The target, MATA-HMG from Rhizophagus, presents a mostly helical site rich in arginine and lysine. These side chains have charged tips on long hydrocarbon stems, so a binder must accommodate both while displacing the water around them.

Target sequence: MSIVQEVEMLRQEIANGPPLFPPPNDNAEELSKQFKRKNTRSKKLVNCRMLVCYFIRNQTQQTYRKYVINKVAGELWRTTTRNNKLAYKNLCNQINSIINQ

Starting antibody Fv: VH: QVQLQQSGPRLVRPSQTLSLTCAISGDSITSDYKEWSWIRQSPSRGLEWLGRTEYYGVFLNDYAVSVKSRITVNPDTSRNQFTLQLNSVTPEDTALYYCARRYLDDKIDAIDYWGQGTLVTVSS VL: QSALTQPASVSGSPGQSITISCTGTSSDIGNIDTVSWYQQHPDKAPKVLLYDADKRPSGVSSRFSGSKSGNTASLTISGLQAEDQADYHCSSYVLRVGWVFGGGTKLTVL

Predicted complex (target, then binder):
């Protein structure tokens, strides 16, 4: 399957699935466990792109390549509202606060 | 400091291929969260985005619907540059062509660096 | 394939404030805050003035401000100066279409 076809398949699955904006799950405690898998000293912050990508993977039935997910996440981010972006930024801040304690 | 330096022919005959090159200094074409675009400007249509390449471990391209059947954007990591190829040109493709960088992140979500521009004339 | 509508020209006197509009649809302006503005002096490449509708990059004068209401984004230039005489372009992103620009506005300082 070509990359172009895979991007279009992902776009269609997202359009037919549950909304990604605002965040479909706002439970920072639960989400922090998904990003806390490393037991290293490196404290990597969760950013909004990572969170959108996570929700895409979590809500799609088919498996998509990482760069296809990242590309579509970027498109969605460019086309959502300031309020939805703020919701994601606040959720990211809450997750990062929990992870870095 | 990031600089985008353009090169290529300024006169192209109808039905031929327009080809321009954009050399990048001060950044890498494979850097994260960057979009490398071609944009043209004419008196009749103003600024018009043509297409882009982005790096996600591989290069992914998107093209404007108006030129999608005729355009290719080719990244070259070894030379840190990207090219525009526009096939089957007509006089309507006469324009000032720019390469450009855009952030994909929340830092500055805009075109923050432009090449110097190359005026391409399509005429017989 | 949506085009953003700008006035072809505006004019003002030194010291005045002027506003340039950029009107689109709900899909390119109304529901999207990813709007940018560019200043272009003759024979120069465009330079970013505003991003995300109302944010200024470092080095851009506070005389430039932006707003968005409904399907219209606006660039306001206060304390107009001779150097502000230039073309001004708005831009937005449309899903599955890509980046779109307004037709541009020529500002004349009289």
């Amino acid at each position: 399957m070509s990359i172009v076809q895979e991007v279009e398949m992902l776009r269609q699955e997202i359009a037919n699935g549950p909304p990604l904006f605002p965040p479909p799950n706002d439970n920072a405690e639960e989400l922090s466990k998904q990003f806390k898998r490393k037991n290293t000293r490196s404290k990597k912050l969760v950013n909004c792109r990572m969170l959108v990508c996570y929700f895409i993977r979590n809500q799609t039935q088919q498996t998509y390549r990482k760069y296809v997910i990242n590309k579509v996440a970027g498109e969605l981010w460019r086309t959502t509202t300031r309020n939805n972006k703020l919701a994601y930024k606040n959720l990211c801040n809450q997750i990062n606060s929990i992870i870095n304690q | 400091q990031v600089q985008l330096q353009q090169s290529g022919p300024r006169l192209v005959r109808p039905s031929q291929t327009l080809s321009l090159t954009c050399a990048i200094s001060g950044d890498s074409i494979t850097s994260d969260y960057k979009e490398w675009s071609w944009i043209r400007q004419s008196p009749s249509r103003g600024l018009e985005w043509l297409g882009r390449t982005e790096y996600y471990g591989v290069f992914l391209n998107d093209y404007a619907v108006s030129v999608k059947s005729r355009i290719t954007v080719n990244p070259d990591t070894s030379r840190n540059q990207f090219t525009l190829q526009l096939n089957s040109v007509t006089p309507e493709d006469t324009a000032l062509y720019y390469c450009a960088r855009r952030y994909l992140d929340d830092k500055i979500d805009a075109i923050d660096y432009w090449g110097q521009g190359t005026l391409v004339t399509v005429s017989s | 394939q949506s085009a953003l509508t700008q006035p072809a020209s505006v004019s003002g006197s030194p010291g005045q404030s002027i506003t340039i509009s950029c009107t689109g649809t709900s899909s390119d302006i109304g529901n999207i805050d990813t709007v940018s503005w560019y200043q272009q002096h003759p024979d120069k490449a465009p330079k970013v003035l505003l991003y995300d509708a109302d944010k200024r990059p470092s080095g851009v004068s506070s005389r430039f401000s932006g707003s968005k209401s409904g399907n219209t984004a606006s660039l306001t230039i206060s304390g107009l100066q001779a150097e502000d005489q230039a073309d001004y372009h708005c831009s937005s992103y449309v899903l599955r279409v890509g980046w779109v620009f307004g037709g541009g506005t020529k500002l004349t300082v009289l």

All structures and binding effects here are computed, and would need experiments to confirm them. Numbering is sequential along each chain. Binder residues are marked VH or VL, and unmarked residues belong to the target. Each mutant is built on and compared with the template, the best design so far.

## Mutant 1

What happens when VL Y93→K replaces a ring in CDR-L3 with a positive charge?

Result: The mutant is predicted to bind more weakly. The tyrosine lies against target R78 and T79, while the lysine version has no reliable pose. Lost ring packing and repulsion from R78 are plausible causes.

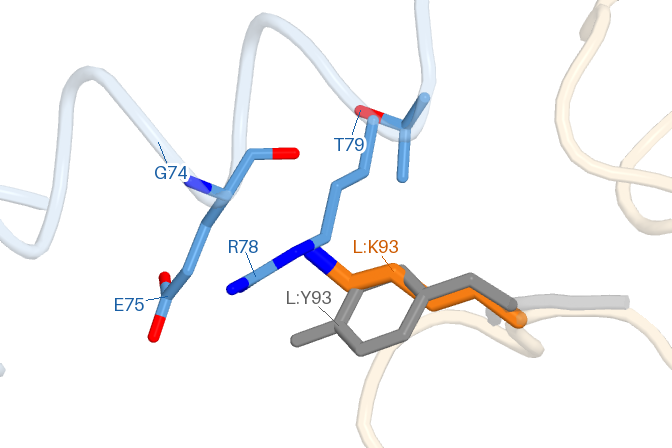
VL Y93→K is overlaid on the template's pose, with the old side chain gray, the new one orange and target G74, E75, R78 and T79 blue. These views use one predicted model apiece and draw its polar contacts as dashes; the text goes by what most predictions agree on, which may be fewer bonds.

## Mutant 2

How does VL R96→Q, which removes a charge from the same loop, fare?

Result: It ranks about level with the template and is not kept. Arginine sits near the similarly charged target R11, which glutamine only grazes. Relieving that repulsion appears insufficient by itself.

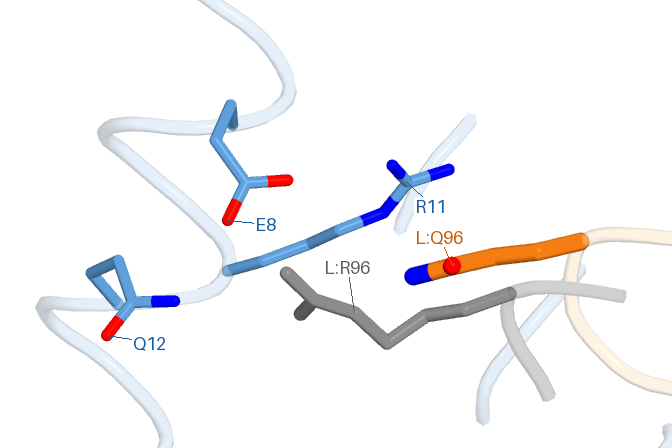
VL R96→Q is shown near target E8, R11 and Q12.

## Mutant 3

What follows from shrinking two side chains, VH D106→S and VL L95→G?

Result: The pair underperforms in silico. In the template, the aspartate brushes target W77 and K89, and the leucine rests on E75 and T79. Glycine cannot supply that packing, but the mutant's pose is uncertain and neither edit can be blamed alone.

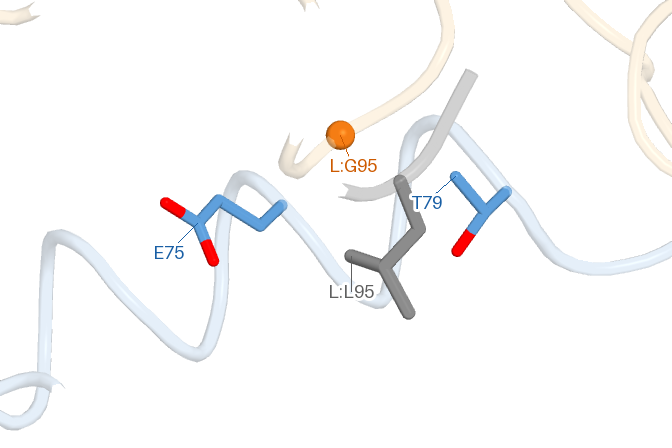
VL L95→G is overlaid on the template's pose beside target E75 and T79.

## Mutant 4

How does VH Y56→W do alongside VL T34→D?

Result: This mutant ranks lower. The tyrosine covers target Y67, N70 and K71, while the threonine hydrogen-bonds to K85 and the R78 backbone. A bulkier ring or a carboxylate could disturb either fit, but no dependable structure tells which.

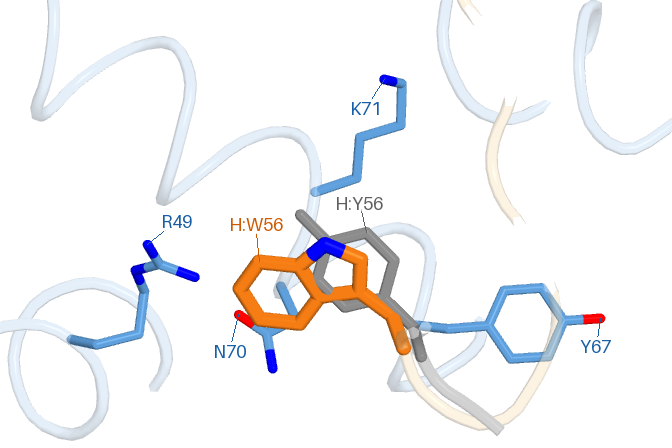
VH Y56→W is overlaid on the template's pose beside target R49, Y67, N70 and K71.

## Mutant 5

What does the polar edit VL L95→Q do?

Result: Predicted binding is weaker. The leucine packs against target E75 and T79, and the glutamine version cannot be placed with confidence. Since the two side chains are similar in size, this spot probably prefers a nonpolar surface, a reading that also fits mutant 3.

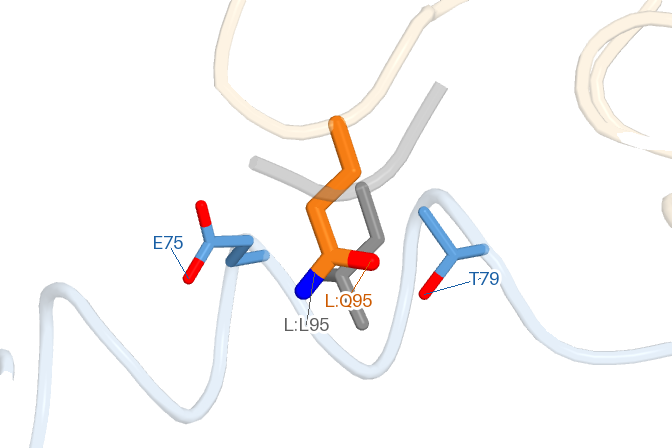
VL L95→Q is shown with target E75 and T79.

## Mutant 6

Does shortening a CDR-H2 acid, VH E54→D, matter?

Result: The mutant ranks lower. The glutamate only skims target K71 and R78, and the aspartate's placement is uncertain. Charge is unchanged, and these faint contacts do not explain the loss.

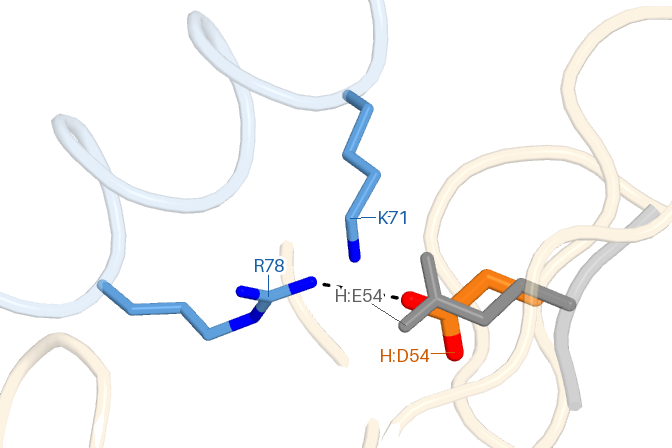
VH E54→D is shown with target K71 and R78.

## Mutant 7

What happens when VL R96→Y swaps a charge for a ring?

Result: The mutant is predicted to bind far more tightly and becomes the template. Where arginine faces a like charge in target R11, tyrosine packs against both R11 and E75. Elsewhere, VH D109 gains a salt bridge to R78. Because glutamine removes the same charge without benefit, the ring's packing is the likely source of the gain.

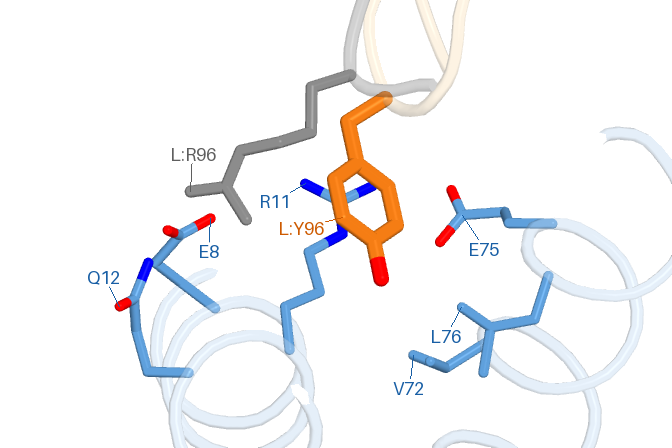
VL R96→Y is shown among target E8, R11, Q12, V72, E75 and L76.

## Mutant 8

How does a ring fare in CDR-H2, as VH E54→Y?

Result: It underperforms in silico. The glutamate has only glancing contact with target K71, whereas tyrosine presses on G74 and R78, and the pose shifts. VH Y56 leaves Y67 for R49, A73 and G74, and VH Y33 loses its hydrogen bond to N47. The rearrangement may cost more than the new packing returns.

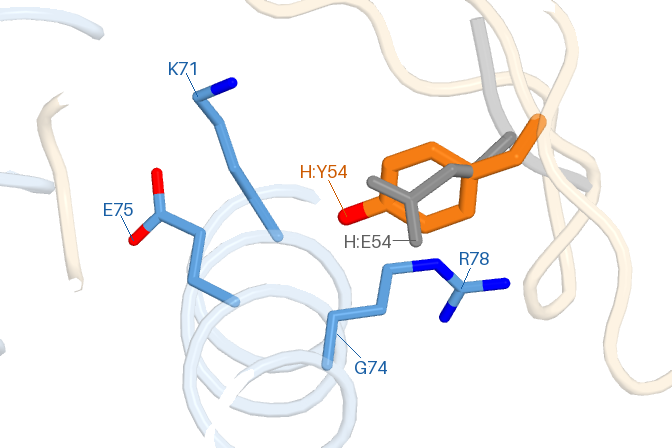
VH E54→Y is shown near target K71, G74, E75 and R78, with the template overlaid on the new pose.

## Mutant 9

What comes of trading a CDR-L3 ring for an acid, VL W99→E?

Result: The ranking is essentially unchanged, and the template stays. Tryptophan lies against target R78, while glutamate finds no lasting partner. VH E54 gains salt bridges to K71 and R78, and VH D109 switches from R78 to K85, perhaps offsetting the lost packing.

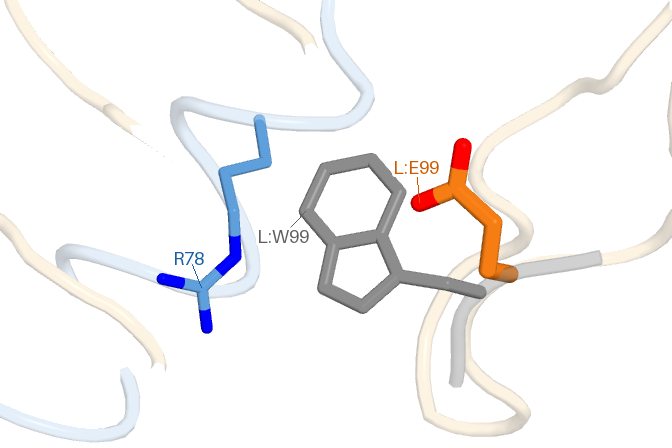
VL W99→E is shown with target R78.

## Mutant 10

What does a charge reversal in CDR-H3, VH K107→D, do?

Result: The mutant outperforms the template in silico and replaces it. Lysine makes no stable contact, but aspartate forms a salt bridge with target K89. Next door, VH D106 now packs against C48 and hydrogen-bonds to its backbone, while VH E54 replaces VH D109 in a salt bridge to R78. Complementary charge probably helps the loop settle onto this basic surface.

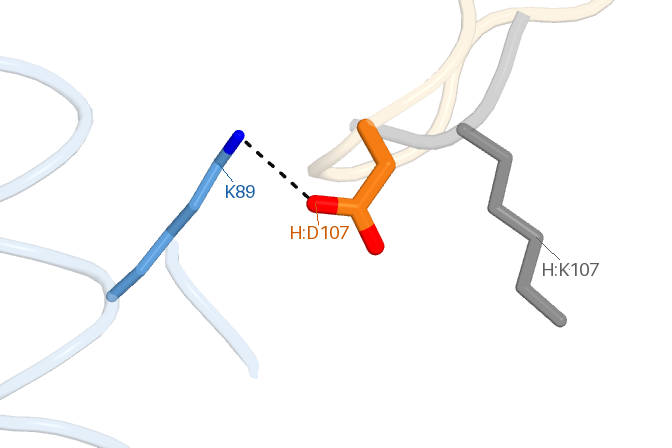
VH K107→D is shown with target K89.

## Mutant 11

How does a smaller ring, VL W99→Y, compare?

Result: Predicted binding is about the same, so the edit is not kept. Tyrosine preserves the packing against target R78 and adds a hydrogen bond to it. With glutamate also tolerated, this position seems undemanding.

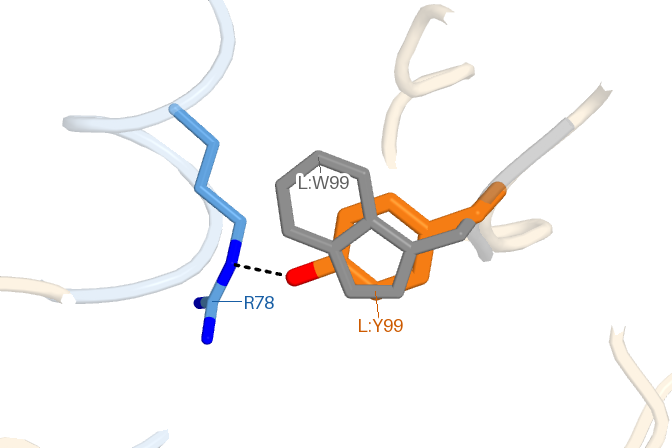
VL W99→Y is shown with target R78.

## Mutant 12

What is the joint effect of VH Y33→N and VH R102→E?

Result: The pair ranks higher, and both edits enter the template. Asparagine gives up the tyrosine's hydrogen bond to target N47. In CDR-H3, an arginine that hardly reaches R78 becomes a glutamate that salt-bridges to it. VH D109 also regains R78, VH E54 moves its bridge to K71, and VH Y56 hydrogen-bonds to R49, though VL W99 loses its packing. Better charge matching around R78 is a reasonable inference, but neither edit is tested alone.

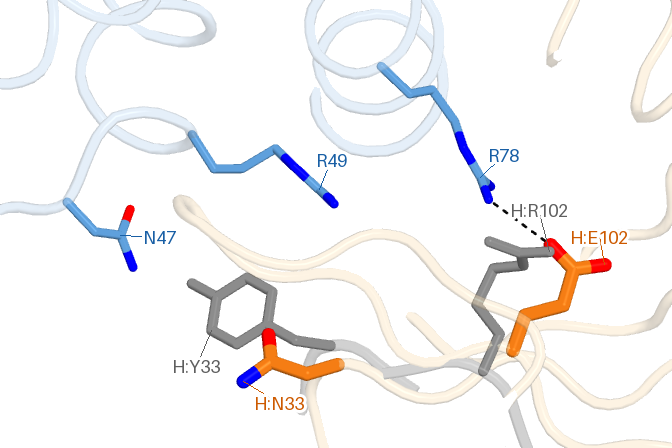
VH Y33→N and VH R102→E are shown with target N47, R49 and R78.

## Mutant 13

What happens in CDR-L2 with VL D54→Y?

Result: The mutant ties with the template, which stays. A salt bridge to target R82 gives way to packing against the same arginine. VL D33 picks up a bridge to R82, which may compensate.

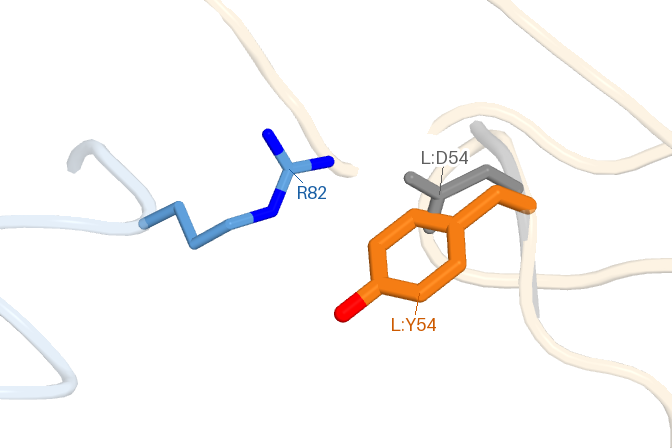
VL D54→Y is shown with target R82.

## Mutant 14

Does removing the neighbouring charge, VL K55→V, make a difference?

Result: Predicted binding hardly moves, and the edit is dropped. Lysine lies near the positive target R82, while valine makes no persistent contact. The repulsion may be mild because a flexible lysine can turn toward water.

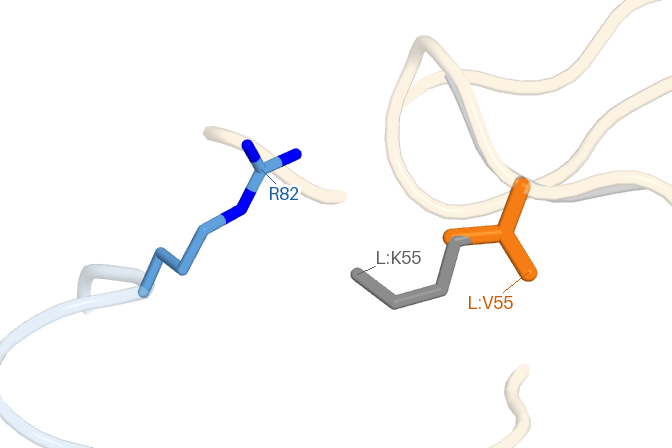
VL K55→V is shown with target R82.

## Mutant 15

How does a larger nonpolar residue in CDR-H3, VH L104→F, fare?

Result: It ranks about the same and is not carried forward. Leucine rests on target R78, and phenylalanine also reaches R49 and G74. The contacts do not reveal why the wider coverage earns nothing.

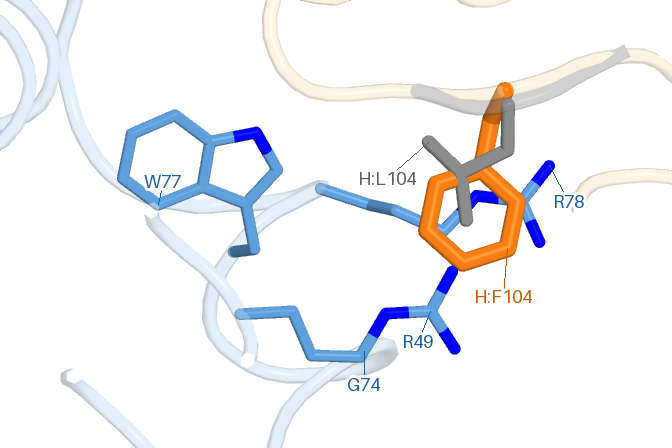
VH L104→F is shown among target R49, G74, W77 and R78.

## Mutant 16

What about the same exchange in CDR-H2, VH L60→F?

Result: The mutant performs on a par in silico, leaving the template in place. Phenylalanine keeps leucine's contacts with target I3, Y67 and K71 and adds V7. However, VH Y56 trades Y67 for R49 and VL I32 loses T79, so gains and losses may cancel.

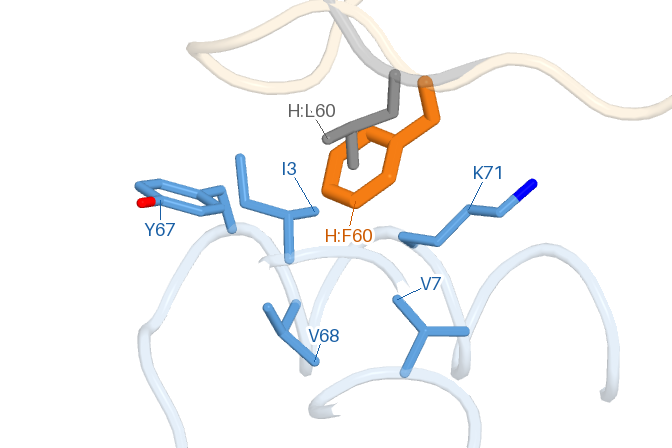
VH L60→F is shown among target I3, V7, Y67, V68 and K71.

## Mutant 17

What if VH V58→I accompanies VH L60→F?

Result: The ranking stays level, and neither edit is kept. Isoleucine adds target I3 to valine's contact with Y67, and phenylalanine adds V7 and V68. VH Y56 and VL I32 lose the same contacts as in mutant 16. The smaller residues apparently cover this nonpolar patch well enough.

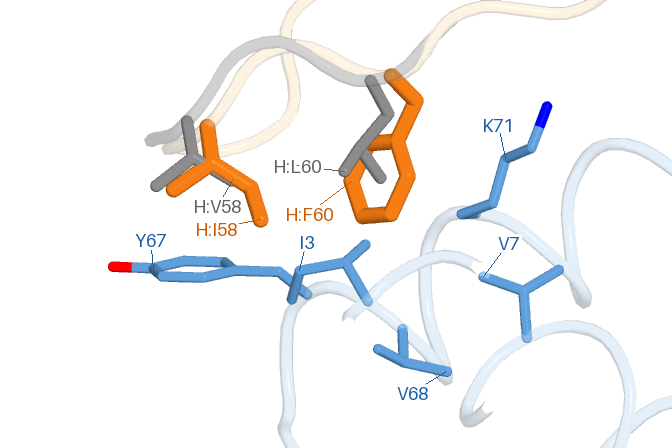
VH V58→I and VH L60→F are shown among target I3, V7, Y67, V68 and K71.

## Mutant 18

How do VH E54→I and VL Y96→H fare together?

Result: The mutant is predicted to bind about as tightly as the template, which stays. Isoleucine loses the glutamate's salt bridge to target K71. Where tyrosine packs against R11 and E75, histidine hydrogen-bonds to both and still lies on R11. VH N33 and VH L104 also engage R49 in place of VH Y56. Histidine may be an adequate ring here, although the edits could mask each other.

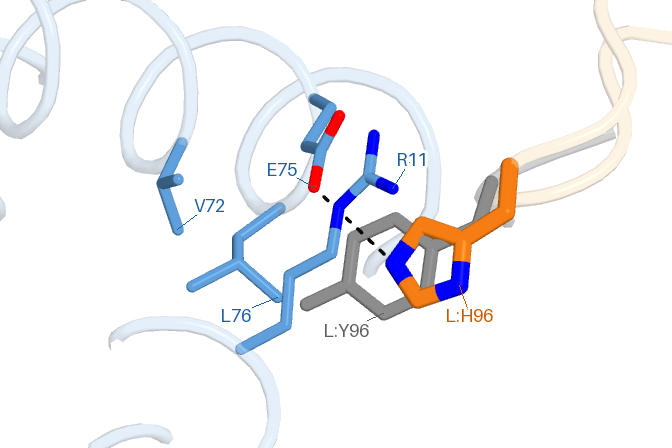
VL Y96→H is shown with target R11, V72, E75 and L76.

## What the predictions favor

The best design is mutant 12, which carries VL R96→Y, VH K107→D, VH Y33→N and VH R102→E. It ranks far higher than the start, and its interface is modelled with confidence.

Final sequence: VH: QVQLQQSGPRLVRPSQTLSLTCAISGDSITSDNKEWSWIRQSPSRGLEWLGRTEYYGVFLNDYAVSVKSRITVNPDTSRNQFTLQLNSVTPEDTALYYCAREYLDDDIDAIDYWGQGTLVTVSS VL: QSALTQPASVSGSPGQSITISCTGTSSDIGNIDTVSWYQQHPDKAPKVLLYDADKRPSGVSSRFSGSKSGNTASLTISGLQAEDQADYHCSSYVLYVGWVFGGGTKLTVL

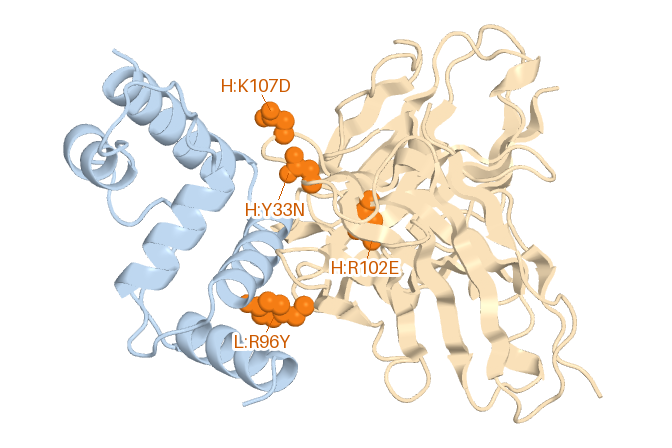
The final complex is shown with the target pale blue, the binder pale orange and the side chains that differ from the start as orange spheres.

The predictions favor acids within reach of the target's basic residues. VH E35, VH E102 and VH D109 surround R78, VH E54 and VH D62 meet K71, VH D107 pairs with K89, and VL D54 pairs with R82, although tyrosine serves equally there. Simply deleting a positive charge, as in VL R96→Q or VL K55→V, brings no predicted gain.

They also favor close packing from CDR-L3: a ring at VL 96 against R11 and E75, tyrosine at VL 93 against R78 and T79, and leucine at VL 95 against E75, L76 and T79. In CDR-H2, aromatic VH Y56 and nonpolar VH V58 and VH L60 cover the patch around Y67. Extra bulk at VH 58, VH 60 or VH 104 adds contacts without raising the rank.

The edits to avoid, by these predictions, are lysine at VL 93, glutamine at VL 95, and aspartate or tyrosine at VH 54, along with the pairings of VH D106→S with VL L95→G and of VH Y56→W with VL T34→D.